# Substitutions in a minibinder directed at a prophage protein

The target is a prophage protein with the sequence: MTSKATTMKVSFGGLQLDLRLGARDIVRVERRLNESMVNMFVSSEGGMKLPPANKLLIVLQEANQTHGVSDDDLIEAFDKFLSAGKTPMDLMKIVQDLLDQAGFLGSKTEATKTEKVSGNVVSLDTPTEPTSDLD

The starting minibinder has the sequence: SLEELKKKFRETMNYLRFLRRFFNREEKRVEKMLKEVEESEDFDEELYEFLLEKLREVRRALRIKPRSKRRFLKRFRKRLREELQ

Structure prediction before any mutation:
């Protein structure tokens, strides 16, 4: 008998990523973001926004089960992704699919008790104008 | 071009539908976890307070009015009408 965790396999800028977002992965994402996954999509003025690419790449990095992929490798892959004619919205689509899968798989257990995101204004949220994400 | 506008519209609508789906799932998940903590023999007050804060967060996100969606749709419809005239 074999037991496997289900992953989402994605080709991203020349990398082959095996993506899965379990509870421990989500904790690592929120620590790196210094904010919750929910707040990543909410502007400081209370509207919905498209997260900037660096936050989306953090989600991919922490979700990736493939060994040996550094942050710099992922940034380089993103450059190749864009050069191939993809857009930041294409990156968001990958993240959407990942989060949809994680919602199905993560309906049971939750982030650890000790996780704290206490920043009042998250700098990664502030540079984006409220309306630019929607045109 | 019109095809580019249609593609952008579809992408935006798919994104907004995803956000609603994601926030709804998060609310239900956190509510379930709160019930489990409340019913546990070893009540973990720290975890309970954490989950309450997360629930407040997601409920605030769910109450966000779709003004950005309305503004986008209004501008998109205006552009589309101009292209079809």
């Amino acid at each position: 008998m074999t037991s496997k965790a289900t992953t989402m396999k994605v080709s991203f800028g020349g990398l082959q990523l095996d993506l899965r977002l379990g509870a421990r992965d989500i904790v690592r994402v929120e620590r790196r973001l210094n904010e919750s996954m929910v707040n990543m999509f909410v502007s400081s003025e209370g509207g919905m926004k498209l997260p900037p690419a660096n936050k989306l790449l953090i989600v991919l990095q922490e979700a990736n089960q493939t060994h040996g992929v550094s942050d710099d490798d992922l940034i380089e892959a993103f450059d190749k992704f864009l050069s191939a004619g993809k857009t930041p919205m294409d990156l968001m689509k990958i993240v959407q699919d990942l989060l949809d899968q994680a919602g199905f798989l993560g309906s049971k257990t939750e982030a650890t008790k000790t996780e704290k995101v206490s920043g009042n204004v998250v700098s990664l949220d502030t540079p984006t104008e409220p309306t630019s994400d929607l045109d | 071009s019109l095809e580019e506008l249609k593609k952008k519209f579809r992408e935006t609508m798919n994104y907004l539908r995803f956000l609603r789906r994601f926030f709804n799932r998060e609310e239900k998940r956190v509510e379930k976890m709160l019930k489990e903590v409340e019913e546990s023999e070893d009540f973990d007050e720290e975890l309970y307070e954490f989950l309450l804060e997360k629930l407040r967060e997601v409920r605030r996100a769910l109450r966000i009015k779709p003004r950005s969606k309305r503004r986008f749709l209004k501008r998109f419809r205006k552009r589309l009408r101009e292209e079809l005239q």

All structures and binding effects described here are computed, not measured.

## The binder helices facing target S36, V38 and F41

The first mutant, L51Y+E57Q, is predicted to weaken binding greatly. Both positions lie in binder helix 2, where L51 has no stable contact with the target and E57 hydrogen-bonds to target S36. Glutamine removes the charge from that bond, and tyrosine may crowd the binder's own fold, but the mutant cannot be placed reliably, so the cause is unresolved.

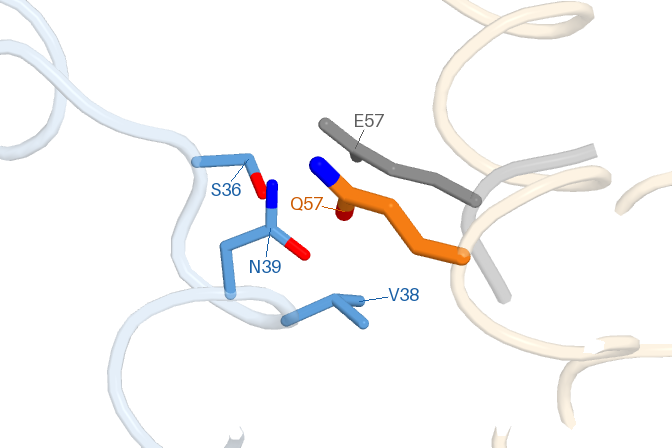
E57Q is overlaid on the earlier pose, with the old side chain gray, the new one orange and target S36, V38 and N39 blue. In every panel, a dashed line is a polar contact in that particular model; the description keeps to bonds found in a majority of the models.

For Y15N+E57T, the predicted effect is strongly negative. Y15, in binder helix 1, lies against target F41, K49, L50, M89 and M92 and hydrogen-bonds to the backbone of K49. Asparagine is probably too small and polar for this largely hydrophobic patch, although no dependable complex emerges and E57T may contribute.

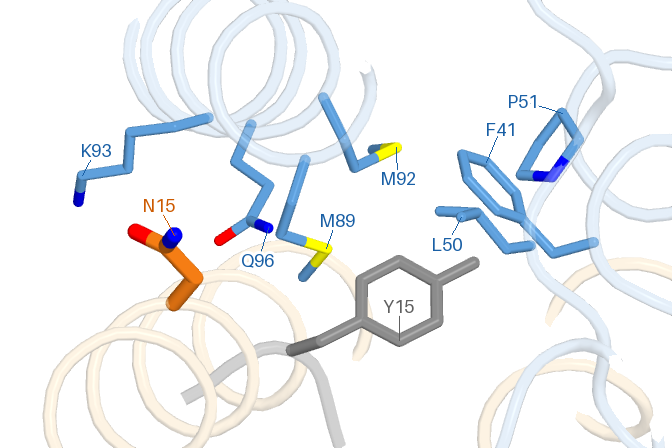
Y15N is overlaid on the earlier pose near target F41, L50, M89 and M92.

F18V+E57R is predicted to be highly damaging. Binder F18 reaches from helix 1 to target F41, Q96, L99 and D100. Valine is shorter and less suited to a helix, while arginine reverses the charge beside target S36. Either could explain why the mutant has no well-defined position.

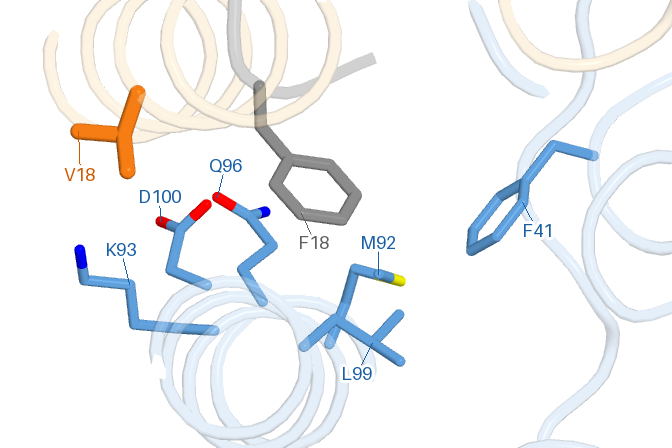
F18V is overlaid on the earlier pose among target F41, Q96, L99 and D100.

With E26K+F72L, predicted binding is sharply reduced. Binder E26 rests against target V38, whereas F72, in helix 2, has no persistent partner on the target. The mutant reverses a charge and removes an aromatic ring, but without a reliable structure the contacts do not explain the loss.

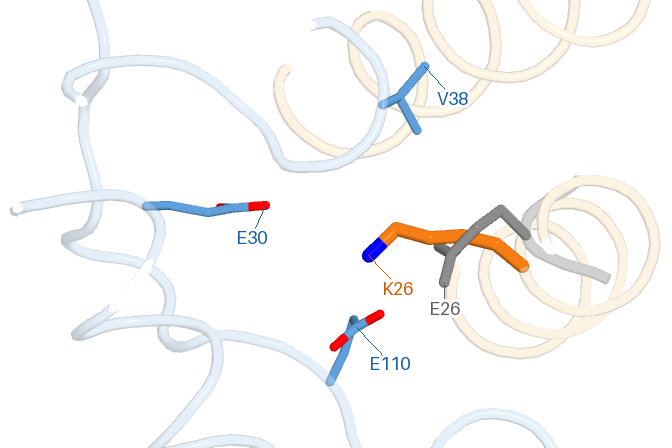
E26K is overlaid on the earlier pose beside target E30, V38 and E110.

Y15F+E26N is a poorer predicted binder. F15 keeps target F41, L50 and M92 but lacks the hydroxyl for the backbone bond, and residue 26 moves from target V38 to F104. As the binder shifts, its R21 also loses a salt bridge to target D100. This pair cannot separate the two effects, and the starting sequence remains the working design.

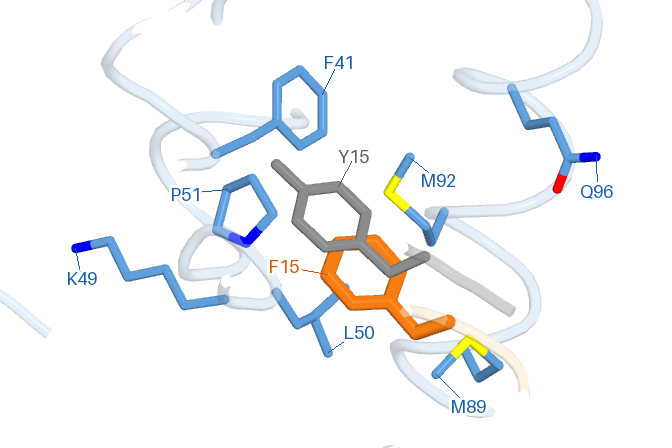
Y15F is shown with target F41, K49, L50 and M92.

## The surface around target M89, F41 and M48

K8I+E11L is predicted to strengthen binding and becomes the working design. Position 8 makes no lasting target contact before or after. Binder E11, also in helix 1, lies against target M89 and near the like-charged D90, while leucine only grazes M89. Relief of charge repulsion is therefore plausible, though neither substitution is tested alone. The binder also resettles, bringing its L16 against target M48 and its F23 and A61 against target V42.

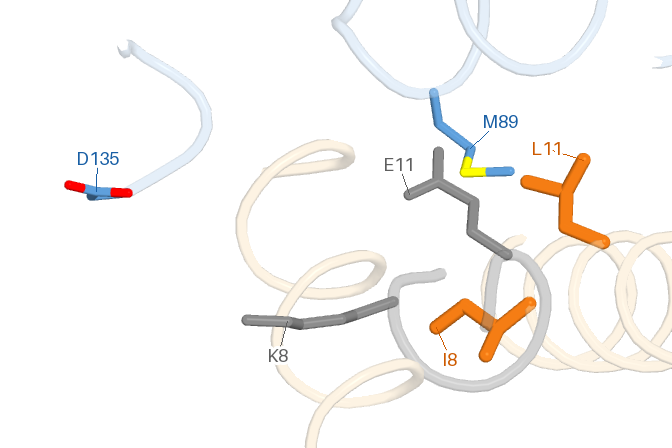
K8I+E11L is shown with target M89 and D135.

On this background, L19S+F23L has a large negative predicted effect. In helix 1, L19 covers target F41, and F23 covers target V38, F41 and V42. No trustworthy complex is obtained, but a polar serine and a smaller leucine would be expected to bury this hydrophobic surface less well.

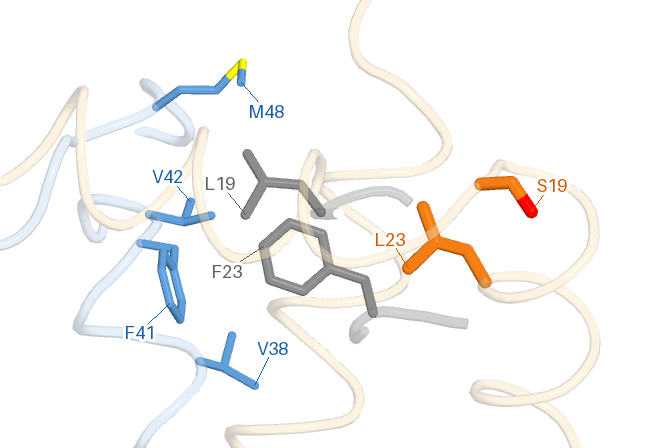
L19S+F23L is overlaid on the earlier pose with target V38, F41, V42 and M48.

L47Y+E83T is a far poorer predicted binder. In helix 2, L47 does not steadily engage the target, while E83 lies against target T87 and P88 and hydrogen-bonds to T87 and the M89 backbone. Threonine may be too short for these bonds, or tyrosine may disturb the fold; the mutant's placement is too uncertain to tell.

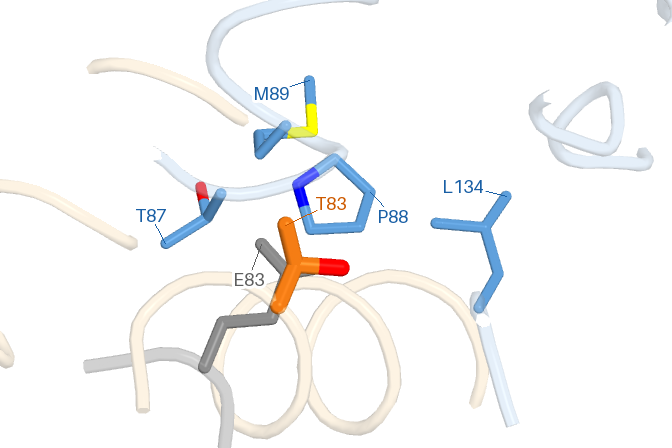
E83T is overlaid on the earlier pose near target T87, P88 and M89.

Y15F alone is predicted to be tolerated, with binding essentially unchanged, and is not carried forward. The bond to the target K49 backbone disappears, but the ring retains target F41, L50 and M92 and adds P51 as the binder shifts. The ring thus seems more important than its hydroxyl. This points to E26N as the liability in Y15F+E26N, although the backgrounds differ.

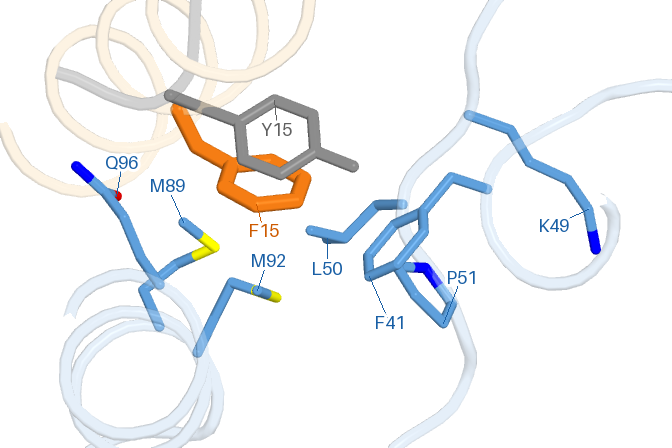
Y15F is shown among target F41, K49, L50, P51 and M92.

Predicted binding is reduced by F72I+E83M. In the working design, binder F72 now lies against target M48 and K49, and E83 still bonds to target T87 and M89. Neither replacement keeps a stable contact, so lost aromatic packing, lost hydrogen bonds or both may be responsible.

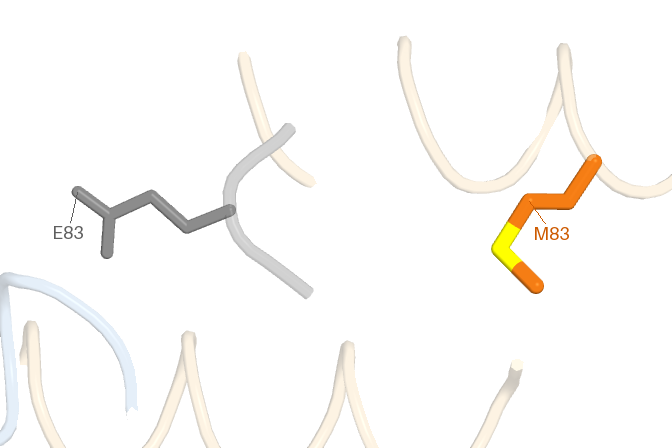
E83M is shown with the old binder overlaid on the new pose and no target residue near enough to draw.

K32Y+F72W is predicted to be severely damaging. In helix 1, residue 32 trades a marginal contact with target E110 for one with V117. W72 keeps target M48 and K49 and gains a bond to the M48 backbone, but the binder moves, breaking the bonds from its E57 to target N39 and from its E83 to target T87. The larger rings may fit at the expense of other sites, though this hardly explains so large a loss.

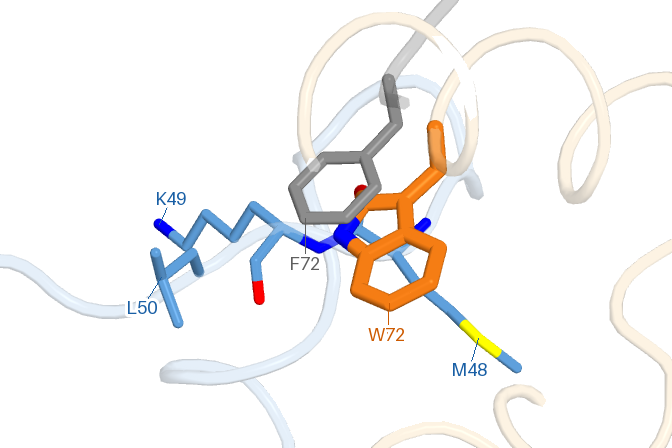
F72W is shown beside target M48, K49 and L50.

## The surface from target Q96 to G106

For F18L+E36A, predicted binding is greatly reduced. Binder E36 has no regular target contact, whereas F18 sits among target F41, Q96 and L99. The mutant yields no reliable arrangement. Together with the F18V mutant, this suggests that the site needs a broad ring and that hydrophobicity alone is insufficient, although both mutants carry a second substitution.

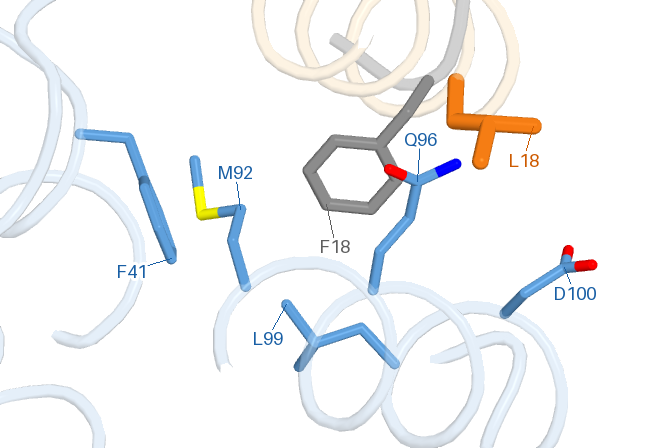
F18L is shown with target F41, M92, Q96 and L99.

The predicted effect of R25H+E57F is negative. Binder R25, in helix 1, bonds to the target L99 backbone and touches G103; histidine instead bonds to the target G103 backbone and lies along F104, L105 and G106. F57 meets target N39, V42 and S44 but cannot make glutamate's hydrogen bonds to S36 and N39, and binder K54 loses its salt bridge to target E30. These polar losses may outweigh the new packing.

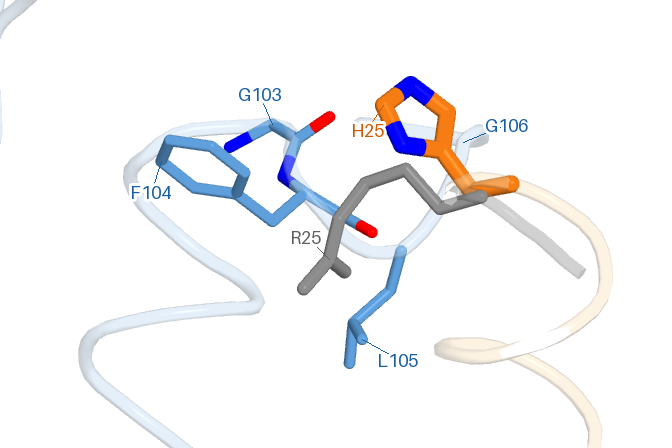
R25H is shown beside target G103 to G106, with the old binder overlaid on the new pose.

R25N is predicted to be advantageous and joins the working design. Asparagine hydrogen-bonds to the backbones of target G103 and F104 and nestles against F104 and L105, while binder F18 gains target M92 and L105. A short amide, able both to donate and to accept hydrogen bonds, plausibly suits this loop better than a long arginine. Histidine reaches the same loop, so the preceding loss may owe more to E57F.

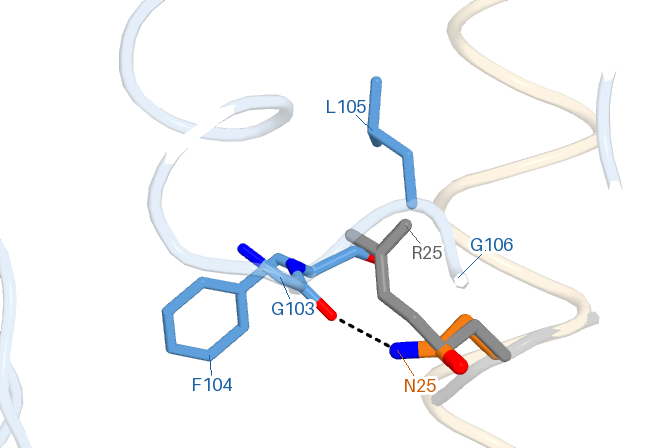
R25N is shown against target G103 to G106, with the old binder overlaid on the new pose.

N14S is predicted to weaken binding. In helix 1, N14 only brushes target Q96, and serine is similarly peripheral to target K93 and Q96. Binder E83 loses its bond to target T87, but the local contacts offer no clear explanation.

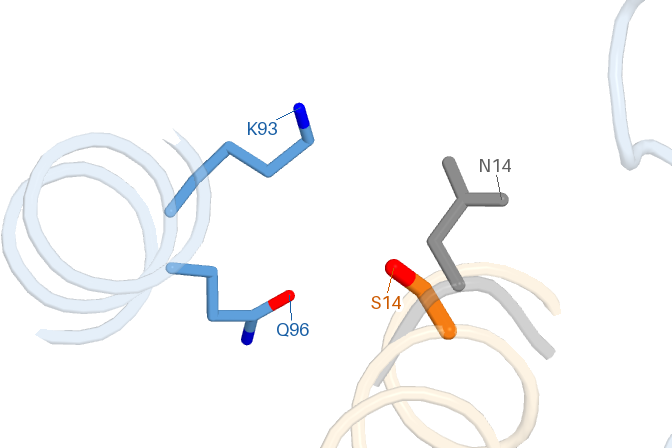
N14S is shown near target K93 and Q96.

## Target V38 and the M48 loop

F23Y+F72V makes a much poorer predicted binder. Binder F23 lies on target V38 and F41; tyrosine bonds to the V38 backbone and touches V38, V42 and M48, but leaves F41. V72 gives up target M48 and K49, and binder E57 and E83 lose their bonds to target S36 and T87, respectively. The new hydrogen bond apparently fails to compensate, though either substitution could be responsible.

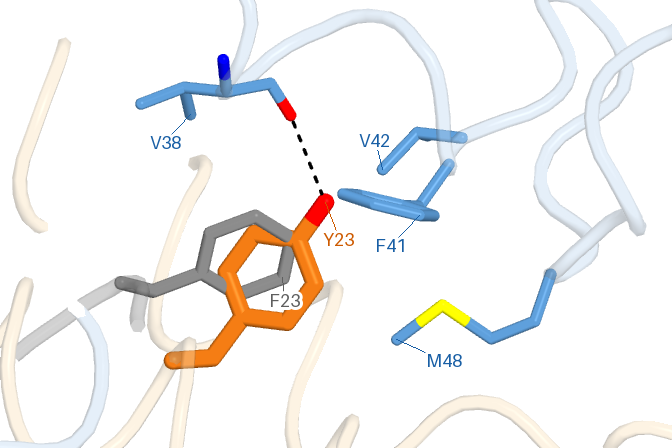
F23Y is shown with target V38, F41, V42 and M48.

With E46D+K65L, predicted binding is improved, and both helix 2 substitutions are retained. Neither residue at position 46 has a stable target contact, nor does K65, but L65 settles against target M48. Leucine suits methionine's nonpolar side chain, making K65L the likelier contributor, although it is not isolated. In the adjusted complex, target M48 gains binder F23 and loses binder L16, K69 and F72, while binder E57 regains its bond to target N39.

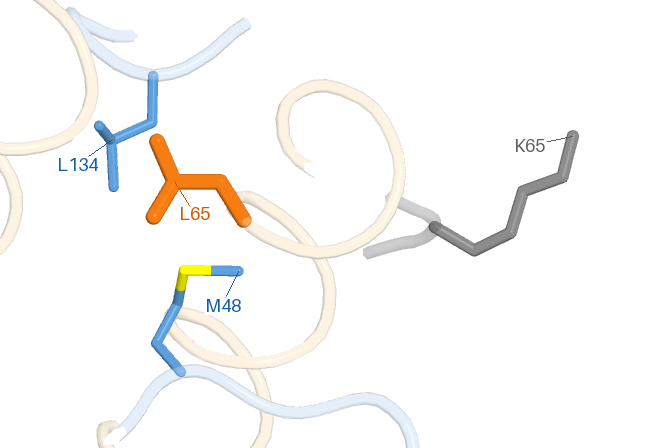
K65L is shown with target M48 and L134, with the old binder overlaid on the new pose.

## The interface as a whole

The best design overall, a far better predicted binder than the start, carries K8I+E11L+R25N+E46D+K65L: SLEELKKIFRLTMNYLRFLRRFFNNEEKRVEKMLKEVEESEDFDEDLYEFLLEKLREVRRALRILPRSKRRFLKRFRKRLREELQ

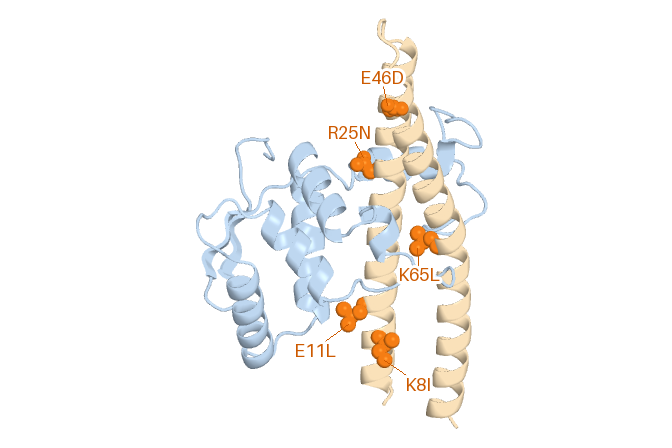
The final complex is shown with the target pale blue, the binder pale orange and side chains that differ from the start as orange spheres.

The predictions favor a hydrophobic, largely aromatic face on binder helix 1. Position 15 accepts tyrosine or phenylalanine against target L50 and M92, while binder F18, L19, F22 and F23 surround target F41. A short amide at position 25 suits the target backbone at G103 and F104, and a nonpolar residue appears preferable to an acid at position 11, near target D90.

On helix 2, the favored design places aliphatic I64 and L65 against target M48, a hydrogen-bonding glutamate at position 57 beside target S36 and N39, and K54 opposite target E30. Although much of the evidence comes from paired substitutions, the predictions argue against shrinking the rings at binder positions 15, 18 and 23, adding a hydroxyl to F23, or replacing N14, E26, E57, F72 or E83. They also disfavor gaining a local contact at the cost of established hydrogen bonds and salt bridges, unless the rest of the interface compensates.